Minibinder design against a DUF4180 domain-containing protein

The target was a DUF4180 domain-containing protein from a Pseudomonadota bacterium.

Target sequence: MIVYSLNGERVAEIVAQGAPLDSDRDVSELIAEARGSNAQWVVIPAERLSKDFFRLAATAGGFIEKFVRHKLRLAILGDVEAPAALSEKSVVFLRDSNELYARLGSVK

Starting binder sequence: SARARKVIAEILEAIEKAISEVENDPSLTDEKIDGMAGFAEYLIQNAKDEGIDASEAEEAFEDLEEAIRERQ

A model of the two together, with the target as the first chain:
């Protein structure tokens, strides 16, 4: 996890290398670490998620709800098809780092 | 509209899968079931906030609530 500031927002960016984030423990540890860093955003590279992660399985829903519950904003970075039913209020899908910096750089 | 139909179709699919899991997977914890129901409500509320008629999804959600009650 890399923590940095972008236009006054603290960002916790998950490194692309590593095992898939697919357990309740993985998500809970990530949230605890982000909160301990006073992050307002958590950025997860698509490489850390299964291809089917956002097909609204129970596990994916539980992950998103935990971020909403802890008032952490979630961004997914990479080539992932965003479900139409998901709101950008809770999770944002960004294709690459240029979009990340533009989007978080304009959040006020 | 085409967007509204896609949103509702995705919500209905998520609810149908949730019902199937609640009915057929005895290993689900109450916490996971509550998470599934909460996520379905969240998606329905997103559709309503967007001005989409979510009546069909709300009816499906009632079916999910019934499946949860029958499990307990």
């Amino acid at each position: 996890m890399i923590v940095y500031s972008l236009n006054g927002e603290r960002v916790a960016e998950i490194v692309a290398q590593g095992a898939p984030l697919d357990s309740d423990r993985d998500v809970s540890e990530l949230i605890a670490e982000a909160r301990g860093s006073n992050a307002q955003w958590v950025v997860i590279p698509a490489e850390r998620l299964s291809k089917d992660f956002f097909r609204l399985a129970a596990t994916a829903g539980g992950f998103i709800e935990k971020f909403v519950r802890h008032k952490l904003r979630l961004a997914i970075l990479g080539d992932v098809e965003a479900p139409a039913a998901l709101s950008e209020k809770s999770v944002v899908f960004l294709r690459d780092s240029n979009e990340l910096y533009a989007r978080l750089g304009s959040v006020k | 509209s085409a967007r509204a139909r896609k949103v509702i179709a995705e919500i209905l699919e998520a609810i149908e899968k949730a019902i199937s899991e609640v009915e057929n997977d005895p290993s689900l914890t109450d916490e996971k079931i509550d998470g599934m129901a909460g996520f379905a409500e969240y998606l329905i509320q997103n559709a309503k906030d967007e001005g989409i008629d979510a009546s069909e999804a709300e009816e499906a959600f009632e079916d999910l609530e019934e499946a949860i009650r029958e499990r307990q």

All structures and changes in binding described here were computed, not measured.

The first step mutated binder Lys6 and Lys17 to Glu, and predicted affinity decreased relative to the starting design, which served as the baseline. Lys6 had rested against target Ala84, while Lys17 had no lasting contact. The variant could not be placed reliably on the target, so the loss of that packing could not be separated from the shift toward negative charge. Both mutations were dropped.

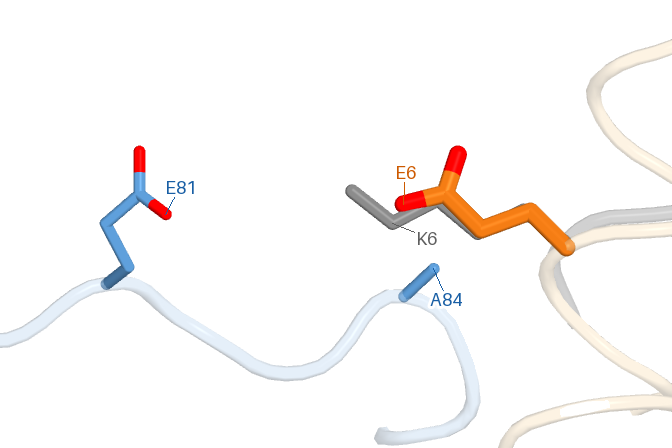
Binder Lys6 to Glu near target Glu81 and Ala84, with the old side chain in gray, the new one in orange and target residues in blue. The close-ups each come from a single predicted structure, whose polar contacts are dashed; only those that persist from model to model count as bonds in the text.

Step 2 changed binder Phe39 to Met and Tyr42 to Lys, which our calculations indicated disfavored complex formation. Phe39 had lain against target Gly61, Ile64 and Leu86, and Tyr42 had hydrogen-bonded to target Ser90. No dependable complex emerged, perhaps because two rigid rings had given way to flexible chains. The baseline stood.

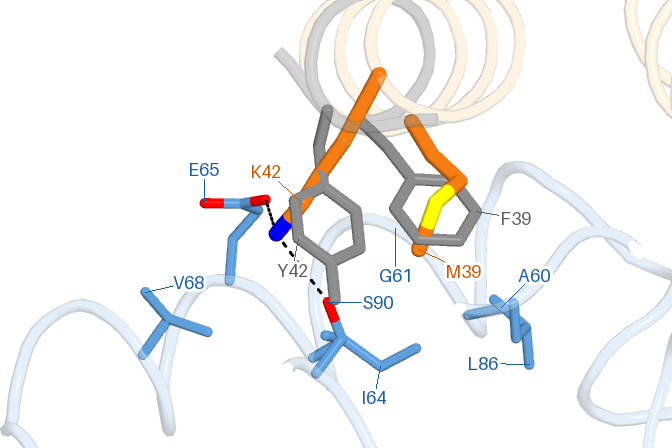
Binder Phe39 to Met and Tyr42 to Lys, with target Gly61, Ile64, Leu86 and Ser90.

In step 3, binder Ala14 to Phe and Glu31 to Asp raised predicted binding. Neither original residue had a consistent contact. Phe14 now reached target Ala57 and Gly61, small residues that can leave room for a ring to lie close to a helix. Asp31 sat near the like charge of target Asp24, but binder Lys32 gained a salt bridge to that residue. Binder Phe39 also reached target Glu65, and binder Tyr42 shifted its packing from target Ser90 to Val68. The new ring was a plausible source of the gain, though neither mutation was tested alone. Both entered the baseline.

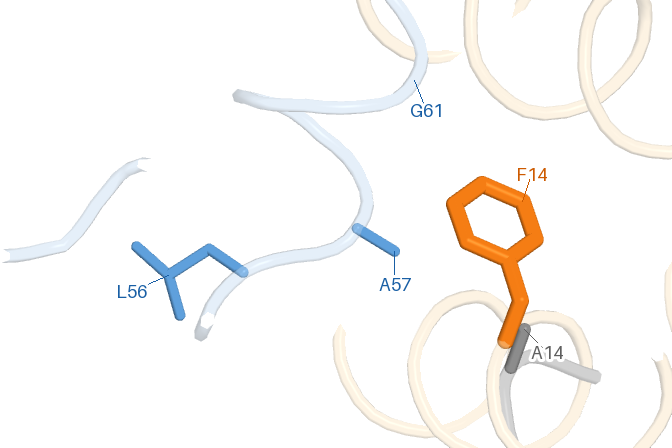
Binder Ala14 to Phe, with target Leu56, Ala57 and Gly61.

Following binder Arg3 to Lys and Phe14 to Leu in step 4, computed affinity fell below the baseline. Arg3 had donated a hydrogen bond to the backbone of target Ala84, and Phe14 had covered target Ala57 and Gly61. The shorter replacements may have reached these sites less well, but the variant's position was too uncertain to tell. Neither was kept.

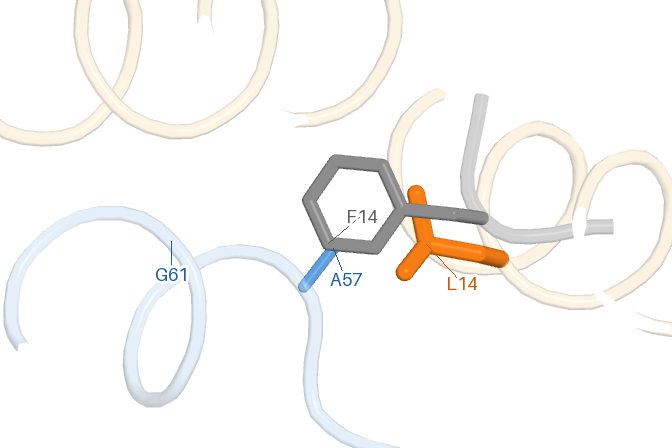
Binder Phe14 to Leu, with target Ala57 and Gly61.

Step 5 combined binder Glu10 to Ala with Phe39 to Trp, and the calculations indicated that this strongly disfavored the complex. Glu10 had sat against target Pro83 and Ala84 and hydrogen-bonded to the backbone of Ala84 and Ala85, which an alanine side chain cannot do. Tryptophan may also have been too bulky for the site formed by target Gly61, Ile64, Glu65 and Leu86. The variant had no well-defined binding mode and was set aside.

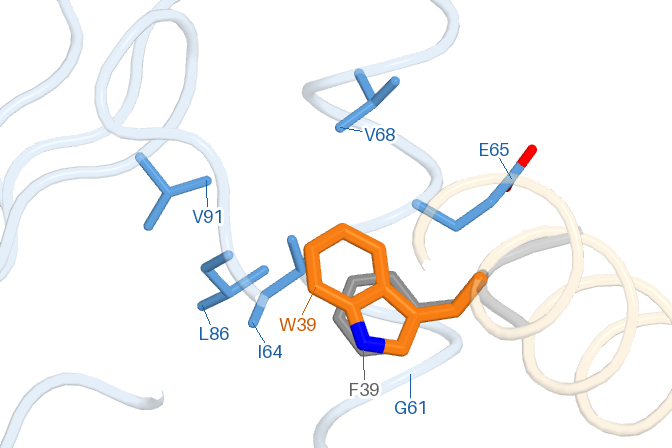
Binder Phe39 to Trp, overlaid on the baseline pose, with target Gly61, Ile64, Glu65 and Leu86.

In step 6, binder Glu21 to Asp and Leu28 to Ser kept predicted binding about steady. Glu21 had only grazed target Ala58, and neither Asp21 nor either residue at loop position 28 made a persistent contact. The salt bridge from binder Lys32 to target Asp24 disappeared, suggesting that it contributed little here. The baseline was retained.

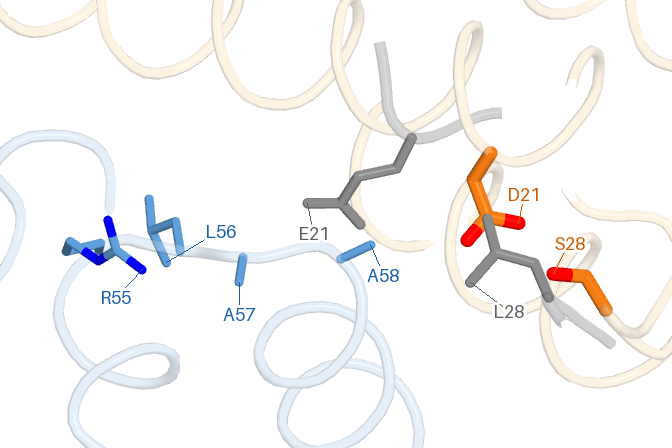
Binder Glu21 to Asp and Leu28 to Ser, with target Arg55 through Ala58.

Step 7 mutated binder Lys6 to Ile and Glu10 to Phe, and modelled affinity decreased. Both original residues had touched target Ala84, and Glu10 had also hydrogen-bonded to that loop's backbone. No trustworthy placement was found. Nonpolar side chains might suit the loop's proline and alanines, but they probably left its backbone without a polar partner. The pair was discarded.

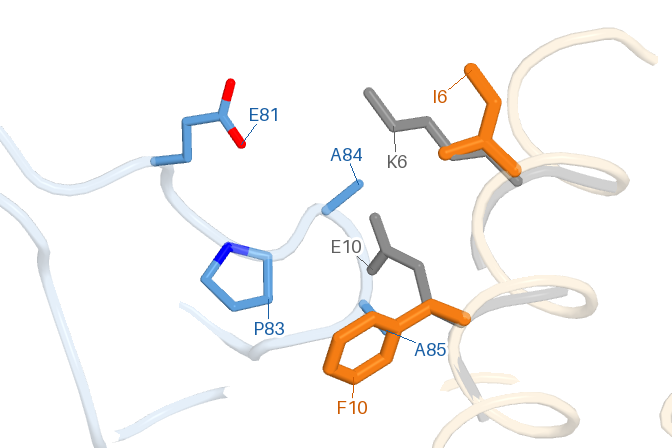
Binder Lys6 to Ile and Glu10 to Phe, with target Pro83, Ala84 and Ala85.

For step 8, our calculations indicated that binder Glu21 to Met with Met36 to Thr disfavored association. Met21 gained packing against target Ala58, but the shorter Thr36 only brushed that residue, where Met36 had made full contact. Binder Phe14 lost target Gly61, and binder Asp31 and Lys32 no longer engaged target Asp24. The new methionine apparently did not compensate for the old one, and the baseline was unchanged.

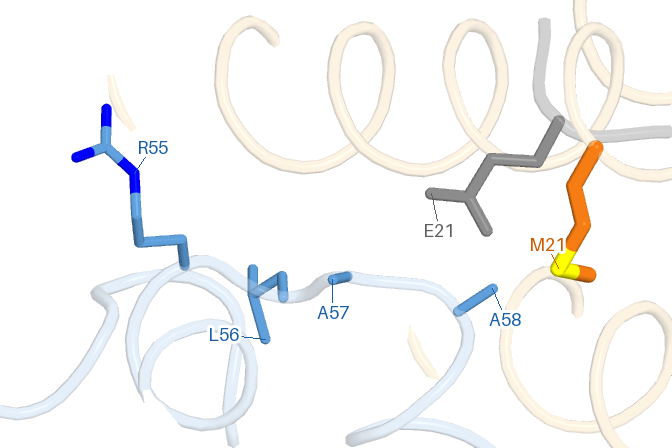
Binder Glu21 to Met, with target Arg55 through Ala58.

In step 9, binder Val7 to Asp and Asn46 to Gln lowered predicted binding. Val7 had nestled against target Ala84 and Ala85, a likely costly place to bury a charge. Asn46 had touched target Ser87 and hydrogen-bonded to the Ala85 backbone, a geometry that a longer amide might disturb. The complex was too uncertain to distinguish these explanations, and neither mutation was carried forward.

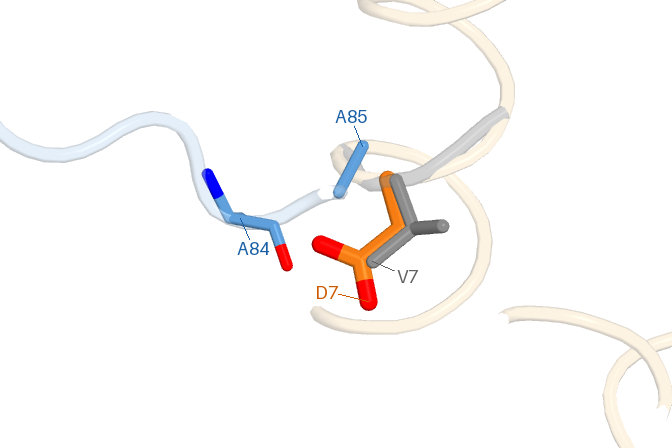
Binder Val7 to Asp, overlaid on the baseline pose, with target Ala84 and Ala85.

After binder Lys6 and Glu10 were both mutated to Arg in step 10, predicted affinity decreased. Arg6 had no stable contact with target Ala84, and Arg10 only skimmed target Ala84 and Ala85, without the backbone hydrogen bonds. The binder shifted, bringing its Phe14 onto target Ala85 and its Leu28 onto target Ala58, while its Arg3 and Val7 lost their hold on the loop. Replacing an acceptor with a donor at position 10 may have driven the move. The baseline stayed.

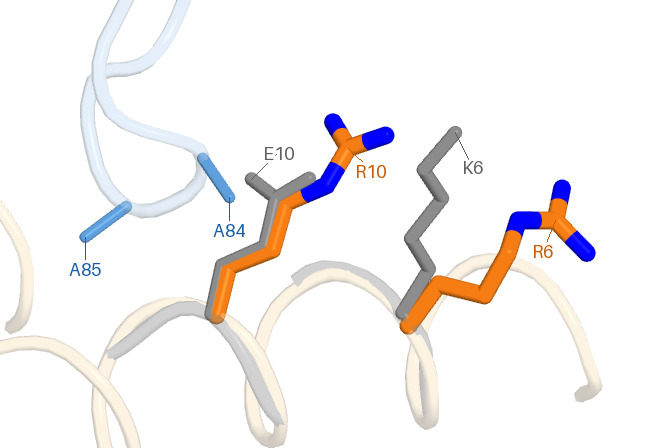
Binder Lys6 to Arg and Glu10 to Arg, with the old binder overlaid on the new pose beside target Ala84 and Ala85.

Step 11 changed binder Glu10 and Leu43 to Met, which was calculated to disfavor complex formation by a large margin. Methionine could not be expected to reproduce the hydrogen bonds of Glu10 to the target loop, and it may have fitted target Ala85 less snugly than Leu43 had. The variant did not dock convincingly and was dropped.

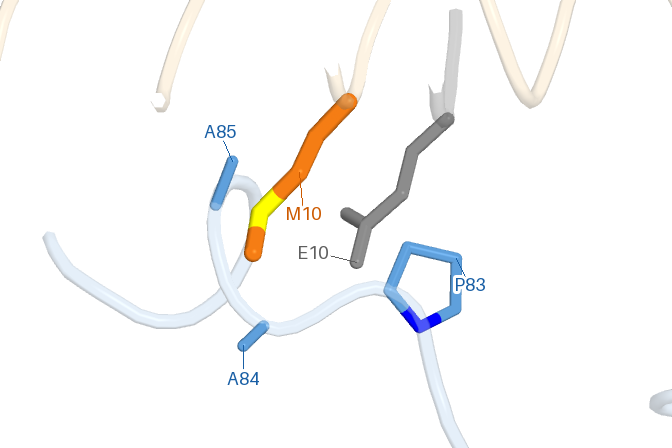
Binder Glu10 to Met, with target Pro83, Ala84 and Ala85.

In step 12, binder Glu10 to Asp and Ala18 to Gln sharply lowered modelled binding. Aspartate kept the charge but, being one carbon shorter, may have fallen short of the backbone of target Ala84 and Ala85. Ala18 had no regular target contact, although added bulk there could also have mattered. No reliable structure was available to settle this, and both were left behind.

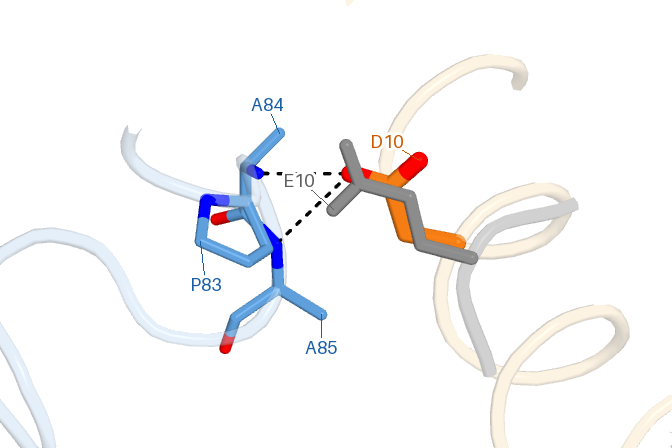
Binder Glu10 to Asp, with target Pro83, Ala84 and Ala85.

With binder Glu10 to Gln and Gly35 to Ala in step 13, expected affinity decreased from the baseline. Gln10 preserved the packing and backbone hydrogen bonds along target Pro83 to Ala85. Ala35, like the glycine, made only glancing contact with target Gly62 and Glu65, while binder Phe39 lost its contact with Glu65. These small differences did not clearly explain the result, though a neutral amide may accept weaker hydrogen bonds than a carboxylate. Neither mutation was adopted.

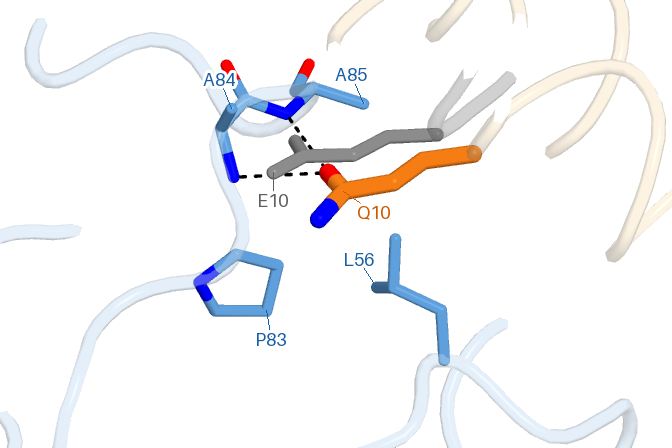
Binder Glu10 to Gln, with target Leu56, Pro83, Ala84 and Ala85.

Step 14 introduced binder Asp34 to Arg and Phe39 to Leu, and our calculations indicated that they strongly favored complex formation. Leu39 kept target Gly61 and Ile64 but gave up Glu65 and Leu86, and binder Phe14 lost target Gly61. Asp34 had lacked a fixed partner, whereas Arg34 lay near the like charge of target Arg69. The contacts therefore did not account for the gain. Leucine may have fitted with less strain, or the charge reversal may have suited nearby acidic residues. Both mutations joined the baseline.

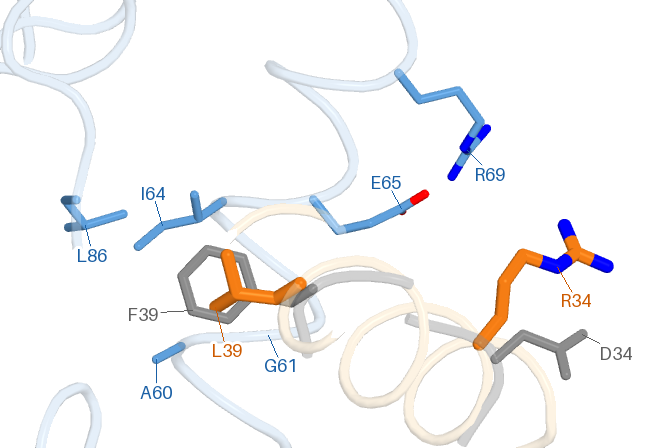
Binder Asp34 to Arg and Phe39 to Leu, with target Gly61, Ile64, Glu65, Arg69 and Leu86.

In step 15, binder Lys6 to Phe and Leu39 to Met greatly lowered predicted binding. The model no longer placed the binder with any certainty. A rigid ring may not have lain along target Ala84 as Lys6 had, and flexible methionine may have matched target Gly61 and Ile64 less well than leucine. The baseline was kept.

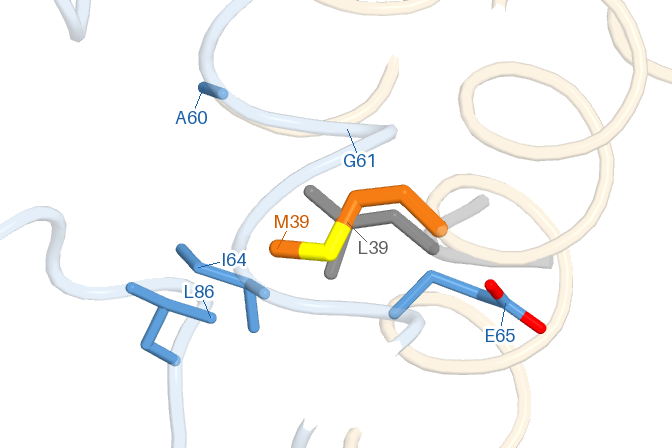
Binder Leu39 to Met, with target Gly61, Ile64 and Leu86.

Following binder Glu10 to His and Leu39 back to Phe in step 16, computed affinity decreased steeply. Histidine removed the carboxylate that had held the backbone of target Ala84 and Ala85, and phenylalanine restored bulk beside target Gly61 and Ile64. No credible complex resulted, and the pair was dropped. Because Glu10 changed too, the reversal did not reveal how much Leu39 had contributed in step 14.

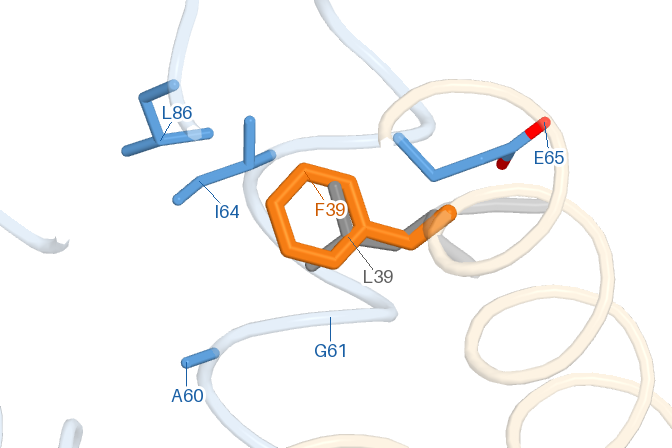
Binder Leu39 to Phe, with target Gly61, Ile64, Glu65 and Leu86.

For step 17, the calculations indicated that binder Arg3 to Ile and Ile11 to Leu heavily disfavored the complex. Ile3 lost the hydrogen bond to the backbone of target Ala84, while Leu11 remained, like Ile11, at the fringe of target Ala85. Binder Phe14 regained target Gly61. The missing hydrogen bond was the most visible candidate cause, although Leu11 could have altered the binder's own packing. Neither mutation was retained.

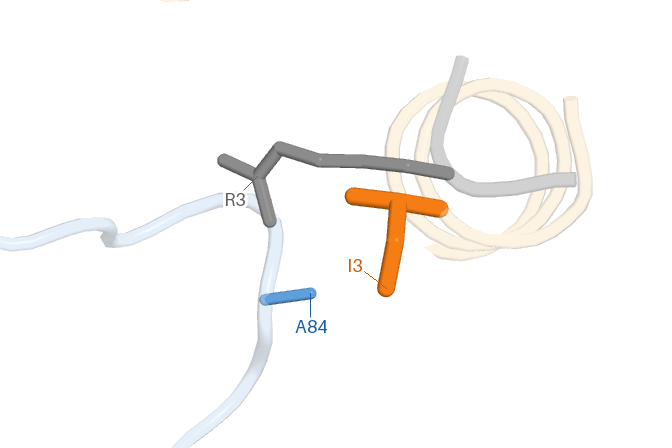
Binder Arg3 to Ile, with target Ala84.

In step 18, binder Leu28 to Glu and Leu39 to Ile lowered predicted binding by a wide margin. Leu28 had lightly touched target Ala58, and Leu39 had fitted against target Gly61 and Ile64. Isoleucine branches closer to the backbone and may have suited that site poorly, or the new charge may have been unwelcome. The bound arrangement was unresolved, and the baseline stood.

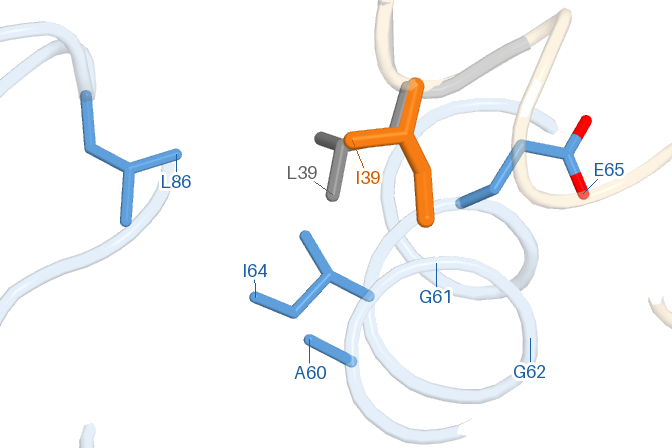
Binder Leu39 to Ile, overlaid on the baseline pose, with target Gly61, Ile64 and Leu86.

The best design was the one from step 14, carrying Ala14 to Phe, Glu31 to Asp, Asp34 to Arg and Phe39 to Leu. It was predicted to bind far better than the start, and its interface was modelled with confidence.

Final binder sequence: SARARKVIAEILEFIEKAISEVENDPSLTDDKIRGMAGLAEYLIQNAKDEGIDASEAEEAFEDLEEAIRERQ

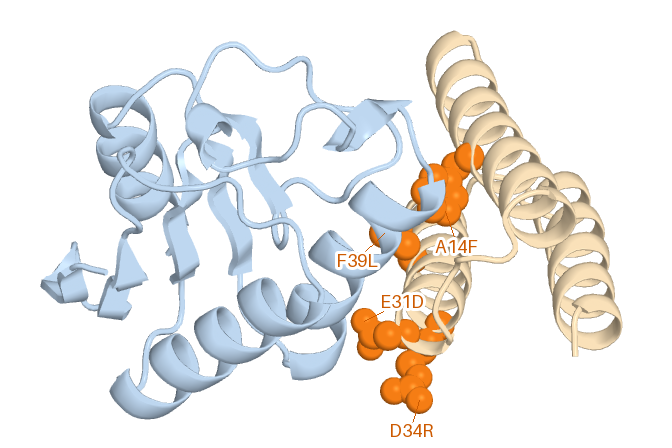
The final complex, with the target in pale blue, the binder in pale orange and side chains that differ from the start as orange spheres.

Overall, the predictions favored a binder that gave the target's Pro83 to Ala85 loop both polar partners for its backbone and close packing for its side chains. Binder Glu10 and Arg3 supplied the hydrogen bonds, and binder Lys6, Val7 and Leu43 added packing. Every variant that replaced Glu10 fared worse, even with Asp or Gln, although each carried a second mutation.

Along target Ala57 to Ile64, the predictions favored nonpolar binder side chains: an aromatic ring at 14, methionine at 36 and leucine at 39, the last gained together with Arg34. In the final model, binder Tyr42 spanned target Val68 and Ser90, and binder Glu21 hydrogen-bonded to the backbone of target Ala57 and Ala58. Binder Thr29, Asp31 and Lys32 formed a polar edge against target Asp24 and Lys66. With the caution that all mutations came in pairs, the predictions argued against replacing the binder's Arg3, Lys6 or Glu10, putting a negative charge at 7, shrinking 14 or 36, and using Met, Ile or Trp at 39.